# Reading a minibinder interface on phosphopantetheine adenylyltransferase

A phenylalanine projects from a strand of the target, phosphopantetheine adenylyltransferase, offering a binder both an aromatic ring to lean on and a backbone to pair with. A 68-residue minibinder is modelled against this site. All structures and binding outcomes described here are computed, and none is measured.

Target sequence: MKSAVYPGTFDPITNGHLDILKQALIIFDRVVIAVAPNVSKSPLFSLEERLQMIRQSIDKQNGVEVISSEGLTVELARQVKVQAIIRGIRTGEDLAAENQMALMNRHLAPELTTIAFFPGEPFAYVSSSLIKEVHKFGGDITHHVPPAVVKALEEKRGK

Starting binder sequence: SPVYIEEAELESPNARARITMFIEGNNVVALFVASSTKGDELFFLLWADRPADEVRAFLKEFFDRFAQ

This is the structural model for those sequences.
Amino acid sequence: MKSAVYPGTFDPITNGHLDILKQALIIFDRVVIAVAPNVSKSPLFSLEERLQMIRQSIDKQNGVEVISSEGLTVELARQVKVQAIIRGIRTGEDLAAENQMALMNRHLAPELTTIAFFPGEPFAYVSSSLIKEVHKFGGDITHHVPPAVVKALEEKRGK
Amino acid sequence: SPVYIEEAELESPNARARITMFIEGNNVVALFVASSTKGDELFFLLWADRPADEVRAFLKEFFDRFAQ
């Protein structure tokens, strides 16, 4: 059985993330989505909010687990007993950074392999940061995020 | 050791995959896969650093799943 971990902040999860997950499930039988609790400064959503949105967005998808975890990605991968680390690449700058990280992770844990997916063309420009910015200025984000995220963003505005 | 590039293709009635392999000695150190079916496209980069036989076995298993 082939298993992988998909680490990220998911603040919030986007249709770009879901496209990467869909691609990964062609290769892997089990994917562990690992949410970093407090990696970025001033996340828009709390850890529990992010976990809830992810769980609602993958509802009943076989082979997917959702956890929160801190620390080195290679230690997390060992703890959940996976063979691979999933990444997403959108730009040439992402590729350079991901190559450096993949080489470091291999140095720390030679048994682990990094696999990076390129999101499908409809999702190539979607990121959590862009979604937050567009929403902040009143733009329509409903086609770029799952319904749970649309609802959560509207609730944040109502506060 | 120098790194050189090989290309390979996998094909069935339902799917195609083009594979670019980056090879050093007897190891595939990385590979890029561009593949398609009627309903899906899949593009990924894998930092393998494994004997070529292991990588070819992985590619066969991947393609068998993808071509379903």

That phenylalanine is the target's Phe118. The binder's fourth strand pairs with the target strand running from Thr114 to Phe118, while the binder's helix covers target Ile26 and Ile27. Every change below is made in the binder, and each variant is compared with the parent sequence, meaning the best design so far. Changes come in pairs, so an outcome belongs to both together.

## 1. Asp40→Val/Phe44→Asp

This variant scores far below the parent sequence, and no reliable complex is predicted. In the parent, Asp40 forms a salt bridge with target Lys22, and Phe44 rests among target Ile27, Ile115 and Phe117. Burying a carboxylate among those nonpolar groups is probably costly, and valine cannot keep the salt bridge.

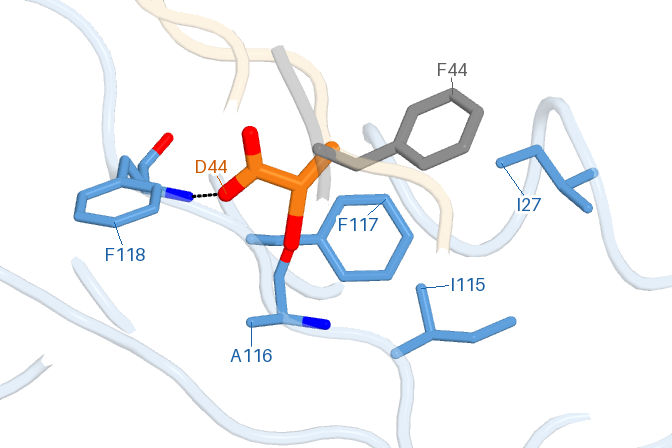
Phe44→Asp is shown with the old side chain gray, the new one orange, and target residues including Ile27, Ile115 and Phe117 blue. The close-ups each come from a single predicted structure, whose polar contacts are dashed; some don't hold up in repeat predictions, and the text doesn't count them.

## 2. Phe44→Leu/Glu61→Asp

Predicted binding is greatly reduced, and the binder's placement becomes uncertain. Both changes preserve chemical class but shorten the side chain. Leucine may underfill the space that Phe44 occupies, while aspartate may fall short of target Lys2, the salt-bridge partner of Glu61.

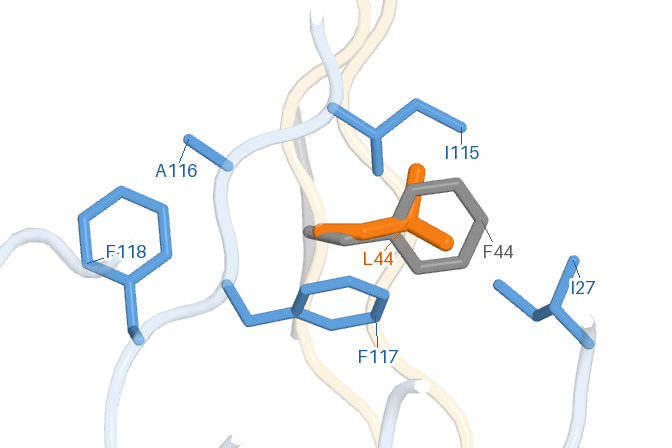
Phe44→Leu is shown beside target Ile27, Ile115 and Phe117.

## 3. Leu42→Lys/Phe62→Gly

The pair scores far below the parent sequence, with no dependable structure to inspect. Leu42 normally lies against target Gln23, Ile26 and Phe117, and Phe62 against target Ile27. Lysine brings charge to a largely nonpolar patch, and glycine removes a side chain and tends to loosen helices. Either could contribute.

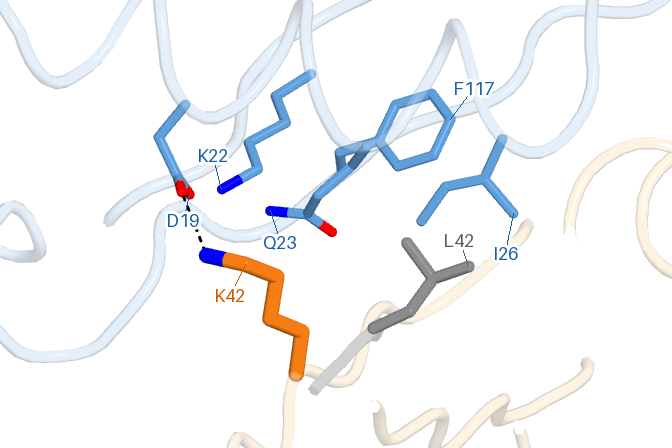
Leu42→Lys is shown with target Gln23, Ile26 and Phe117.

## 4. Leu46→Tyr/Phe66→Gln

Here predicted binding is sharply reduced, and the new contacts cannot be trusted. In the parent sequence, Leu46 meets target Thr113 and Ile115, and Phe66 covers target Ile26. Tyrosine may be too bulky for the first site, and glutamine too polar for the second.

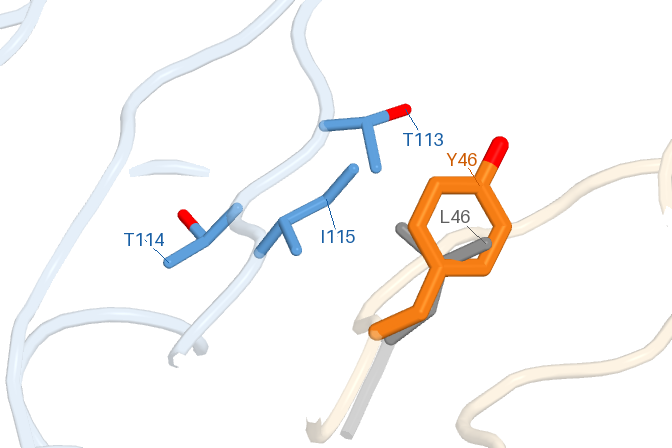
Leu46→Tyr is shown beside target Thr113, Thr114 and Ile115.

## 5. Phe43→Tyr/Phe66→Val

This variant scores below the parent sequence. Tyr43 keeps both the backbone hydrogen bonding and the packing with target Phe118, and Val66 still reaches target Ile26. The contacts do not explain the loss, although valine is smaller than phenylalanine and generally less suited to a helix.

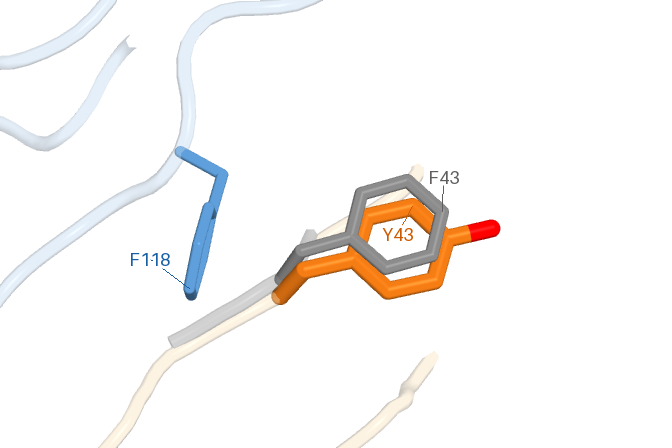
Phe43→Tyr is shown next to target Phe118.

## 6. Val29→Ile/Phe32→Trp

Predicted binding is greatly improved, and both changes enter the parent sequence. They sit on the binder's third strand and make little direct contact. Val29 only grazes target Arg106, and Ile29 grazes both that residue and target Asn99. Trp32 gives up the steady contact that Phe32 has with target Phe118.

Elsewhere, binder Asn27, Leu45 and Asp49 gain contacts with target Arg106, Phe118 and Pro110, respectively, while Phe44 leaves target Ile27 and Trp47 leaves target Glu98. The larger side chains may act indirectly, adjusting how the binder's sheet sits.

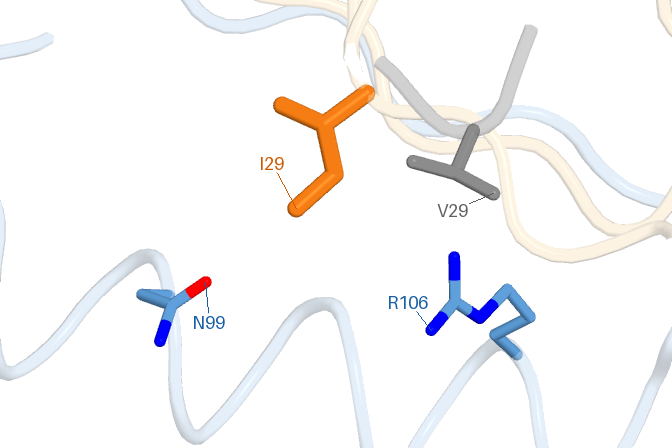
Val29→Ile is shown with target Asn99 and Arg106.

## 7. Phe43→Ala/Asp49→Lys

Against the new parent sequence, this variant scores far lower. Phe43 makes backbone hydrogen bonds to target Gln23 and Phe118 and leans on the latter, whereas Ala43 here only brushes that region. Asp49 rests against target Arg106 and Pro110, but Lys49 scarcely reaches the arginine. Both ends of the pairing strand appear to loosen, though it is unclear which change is responsible.

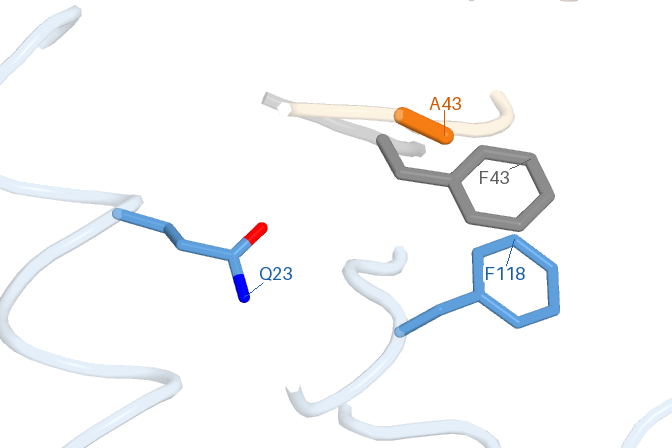
Phe43→Ala is shown with target Gln23 and Phe118.

## 8. Phe43→Lys/Leu45→Met

These changes reduce predicted binding. Backbone pairing with target Phe118 and Ala116 survives, but position 43 loses its hydrogen bond to target Gln23, and Met45 lacks the leucine's contact with target Phe118. Binder Trp32 now meets that ring, so the loss may reflect a shift in how the sheet is seated.

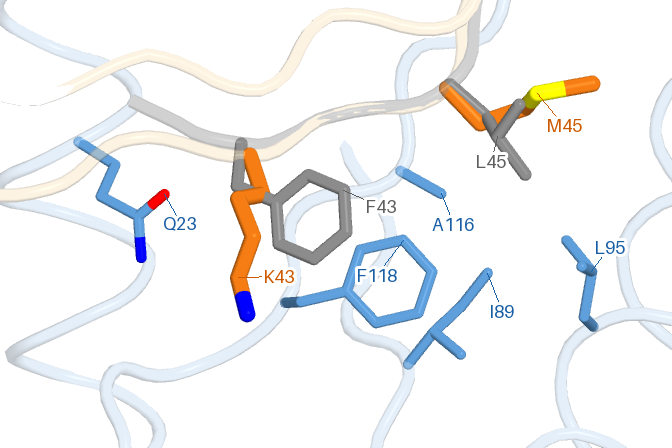
Phe43→Lys/Leu45→Met is shown with target Gln23, Leu95, Ala116 and Phe118.

## 9. Leu45→Ala/Arg65→Gln

The variant scores far below the parent sequence. Ala45 retains backbone pairing with target Ala116 but no longer reaches target Phe118. On the helix, Gln65 still touches target Ile27, yet the arginine's salt bridge to target Asp29 becomes a hydrogen bond. Less nonpolar cover and a lost charge pair are both plausible costs.

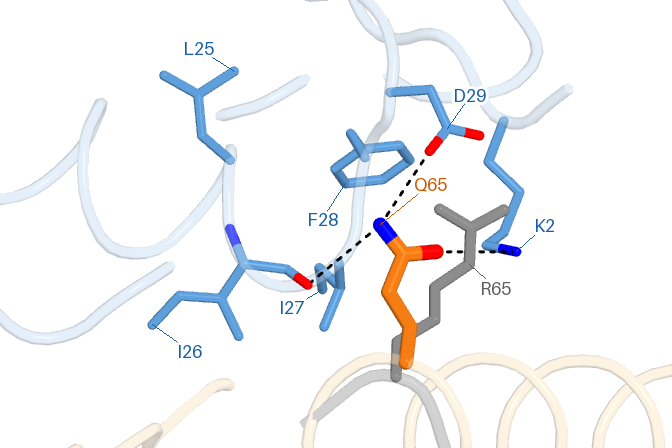
Arg65→Gln is shown near target Ile26, Ile27 and Asp29.

## 10. Leu46→Ser/Glu61→Asn

Predicted binding is greatly reduced, leaving no credible bound arrangement. A small, polar serine probably cannot replace Leu46 against target Thr113 and Ile115. Neutral asparagine also cannot reproduce the salt bridge from Glu61 to target Lys2.

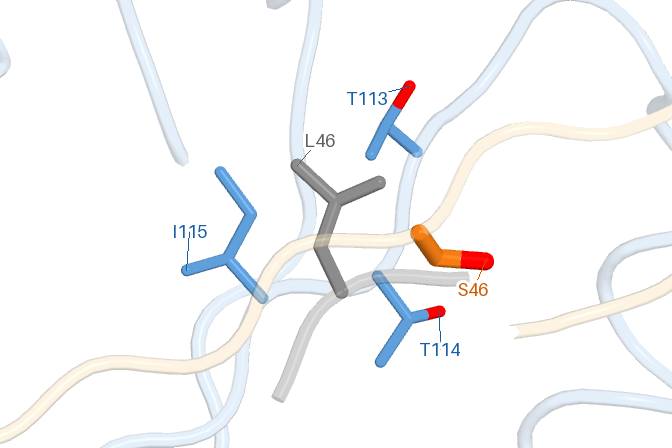
Leu46→Ser is shown with target Thr113, Thr114 and Ile115.

## 11. Phe44→Ile/Phe66→Met

This combination scores below the parent sequence. Phe44 spans target Ile115 and Phe117, whereas Ile44 reaches only the latter. Met66 preserves the contact with target Ile26. Binder Phe58 picks up target Ile115, but Leu42 loses target Phe117, suggesting that the nonpolar cluster rearranges without fully making up for the missing rings.

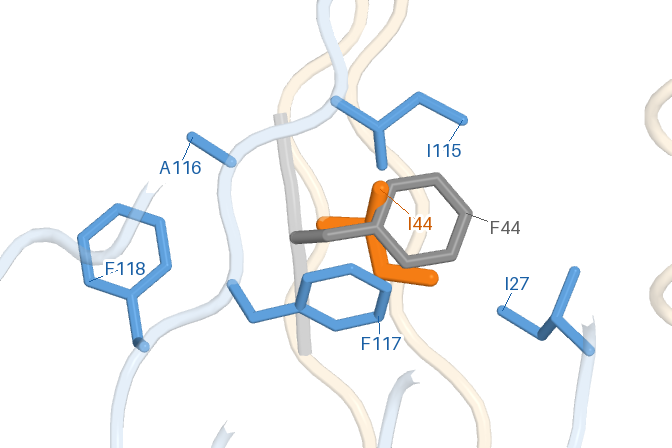
Phe44→Ile is shown beside target Ile27, Ile115 and Phe117.

## 12. Phe44→Leu/Phe66→Trp

With this pair, predicted binding is strongly reduced and the complex is poorly defined. Tryptophan may be too large where Phe66 meets target Ile26. Leu44 has now fared badly with different partners, which suggests, without isolating the effect, that target Ile115 and Phe117 favor an aromatic ring.

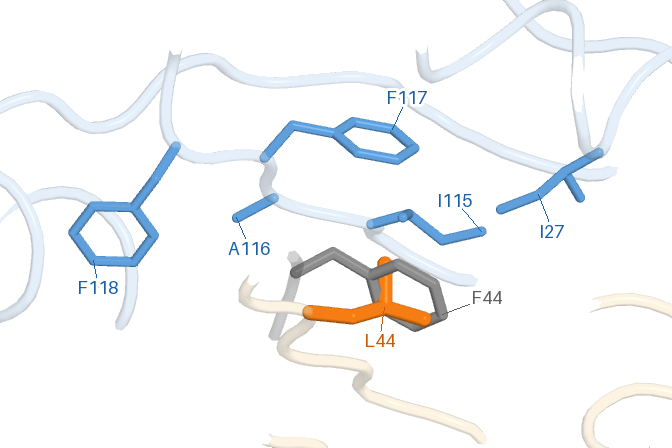
Phe44→Leu is shown with target Ile27, Ile115 and Phe117.

## 13. Phe43→Ala/Phe62→Gln

The variant scores far below the parent sequence and cannot be placed with confidence. In the parent, Phe43 lies against target Phe118, and Phe62 contacts target Lys2, Ile27 and Ile115. An amide may be poorly accommodated beside those isoleucines, although this pair alone cannot separate that from the change at position 43.

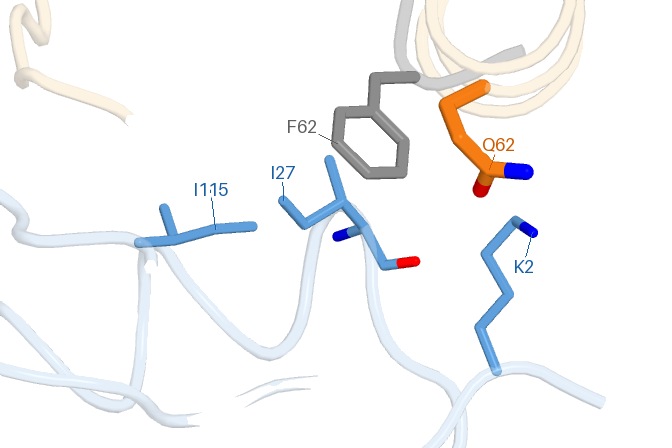
Phe62→Gln, laid onto the parent's pose, is shown with target Lys2, Ile27 and Ile115.

## 14. Phe43→Arg/Arg65→Lys

Predicted binding is reduced. Arg43 keeps the phenylalanine's contacts and adds a hydrogen bond to the backbone of target Pro119. Lys65 retains the salt bridge to target Asp29 while moving from target Ile27 to Ile26. Meanwhile, Leu45 loses target Phe118 and Leu46 loses target Ile115, which may outweigh the added bond.

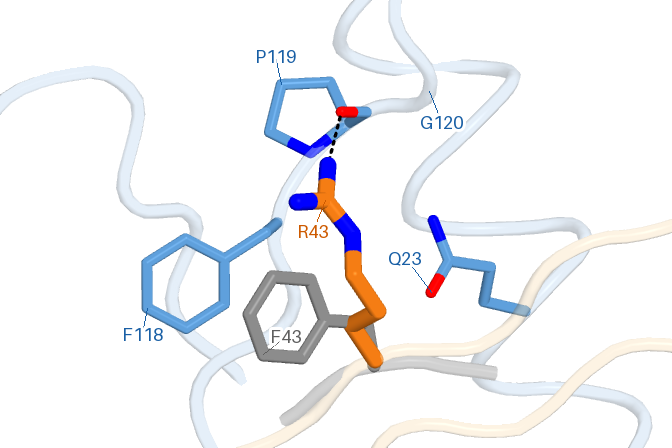
Phe43→Arg is shown with target Gln23, Phe118 and Pro119.

## 15. Phe43→Ala/Phe62→Val

This variant scores above the parent sequence and replaces it. Ala43 keeps the backbone hydrogen bonds to target Gln23 and Phe118 and still nestles against the latter. Val62 retains only target Ile27 from the phenylalanine's contacts, but binder Phe44 and Phe58 now reach that isoleucine too, and Leu42 gains target Ile26.

The preceding Ala43/Gln62 combination differs from this one only at position 62, so valine is clearly favored over glutamine there. A compact nonpolar side chain may let its neighbors close in. The ring at position 43 proves dispensable in this setting.

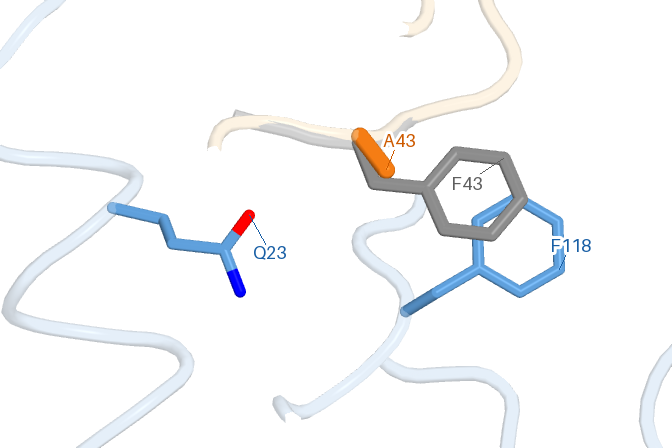
Phe43→Ala is shown beside target Gln23 and Phe118.

## 16. Leu45→Met/Arg50→Trp

Predicted binding is essentially unchanged, so the parent sequence stays. Met45 keeps the leucine's contacts and adds target Leu95. In the loop, Arg50 hydrogen-bonds to the backbone of target Pro110 and Glu111, whereas Trp50 lies against target Met1 and Thr113 and hydrogen-bonds to the threonine. Binder Glu61 loses its salt bridge to target Lys2. Gains and losses seem to cancel.

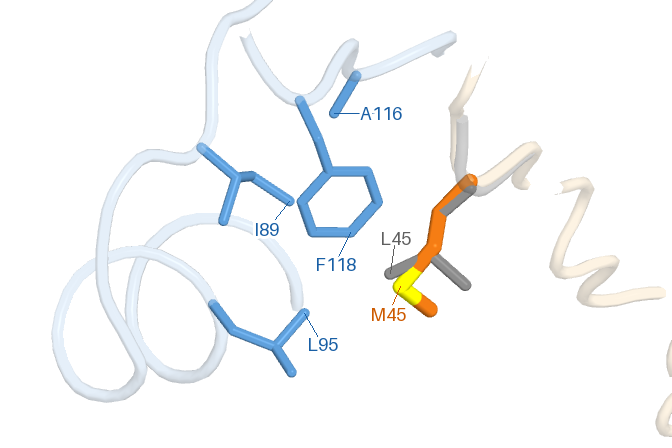
Leu45→Met is shown with target Ile89, Leu95, Ala116 and Phe118.

## 17. Leu46→His/Arg50→Met

This pair scores far below the parent sequence, and its bound geometry is uncertain. Histidine puts a polar ring where Leu46 meets target Thr113 and Ile115, and methionine lacks the arginine's hydrogen-bonding side chain. Since Arg50 was replaced without net loss in the previous variant, position 46 is the likelier cause.

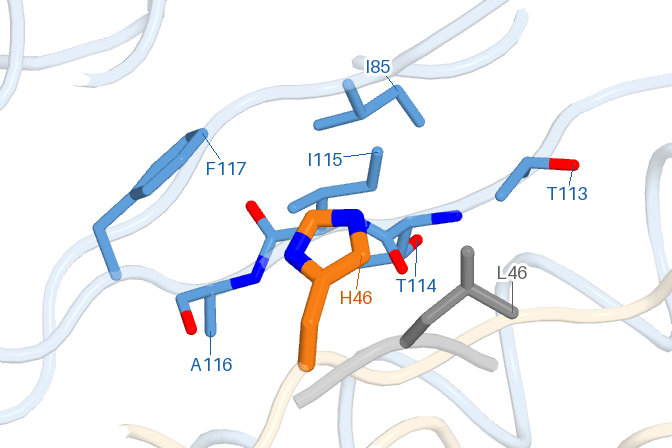
Leu46→His, laid onto the parent's pose, is shown with target Ile85, Thr113 and Ile115.

## 18. Leu31→Phe/Leu46→Asn

Predicted binding is greatly reduced. Leu31 just brushes target Phe118, and Phe31 makes no lasting target contact. Asn46 still touches target Ile115 and now hydrogen-bonds to target Thr113, but that probably does not repay the burial of an amide. Binder Asn27 and Ala48 also lose target Arg106, and Asp49 loses target Pro110.

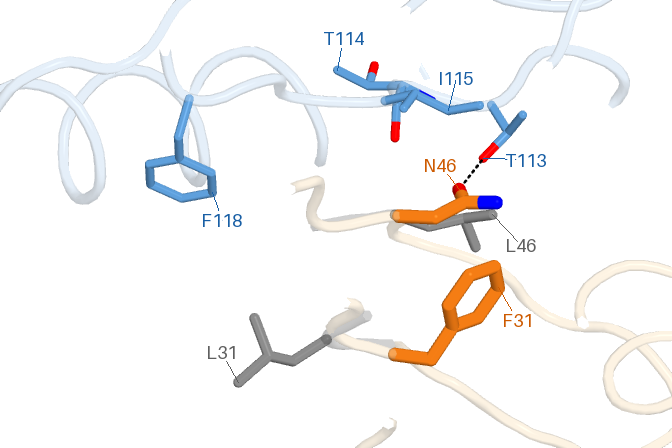
Leu31→Phe/Leu46→Asn is shown with target Thr113, Ile115 and Phe118.

## 19. Phe22→Arg/Asp49→Arg

The variant scores above the parent sequence, and both changes are kept. Position 22, on the second strand, has no stable target contact before or after. Arg49 lies against target Arg106 and Pro110 as the aspartate does, despite bringing like charges together. Binder Val28 gains a backbone hydrogen bond to target Arg106, and Ala48 gains contact with target Thr113. Those additions may account for the improvement, which the changed residues' own contacts do not explain.

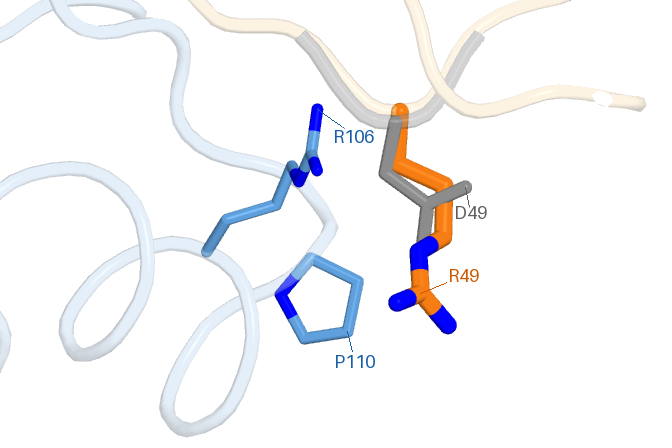
Asp49→Arg is shown with target Arg106 and Pro110.

## The resulting design

Variant 19 is the best overall and scores far above the start. It carries Phe22→Arg/Val29→Ile/Phe32→Trp/Phe43→Ala/Asp49→Arg/Phe62→Val, and its interface is predicted with confidence.

Final binder sequence: SPVYIEEAELESPNARARITMRIEGNNVIALWVASSTKGDELAFLLWARRPADEVRAFLKEVFDRFAQ

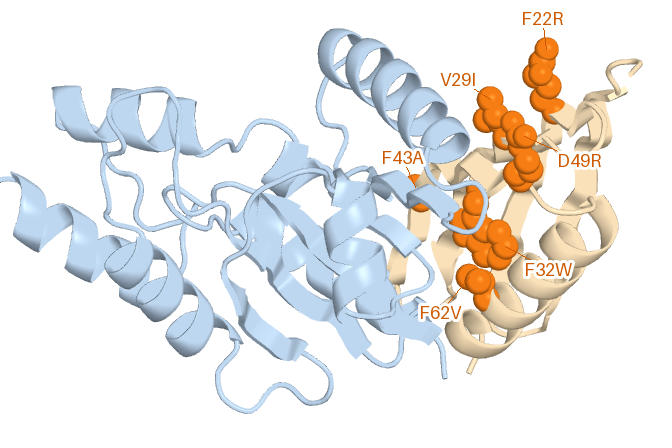
The whole final complex is shown with the target pale blue, the binder pale orange, and side chains that differ from the start as orange spheres.

## What this target wants from a binder

The predictions favor a strand whose backbone, at binder positions 43, 45 and 47, pairs with target Phe118, Ala116 and Thr114. Alanine can suffice at 43, depending on the accompanying change, while 45 suits leucine or methionine reaching target Phe118. Binder Trp47, never varied, hydrogen-bonds to target Asn99 and lies against target Ala102 and Leu103.

On the strand's other face, the favored residues are Leu42, an aromatic Phe44 and Leu46, which together cover target Ile26, Ile27, Ile115 and Phe117. The binder's helix completes that cover with Phe58, a nonpolar residue such as valine at 62, and Phe66. At the rim, binder Glu61 and Arg65 form salt bridges with target Lys2 and Asp29. Binder Arg49 and Arg50 engage the stretch from target Arg106 to Glu111, where charge alone is a poor guide. Binder Ile29 and Trp32 are favored as a pair despite little direct contact.

Within the limits of paired changes, the predictions argue against polar or charged side chains at binder positions 42, 44, 46 and 62, aliphatic replacements for Phe44, and trimming position 45 to alanine or 62 to glycine. They generally favor keeping the nonpolar cover intact over trading it for an extra hydrogen bond.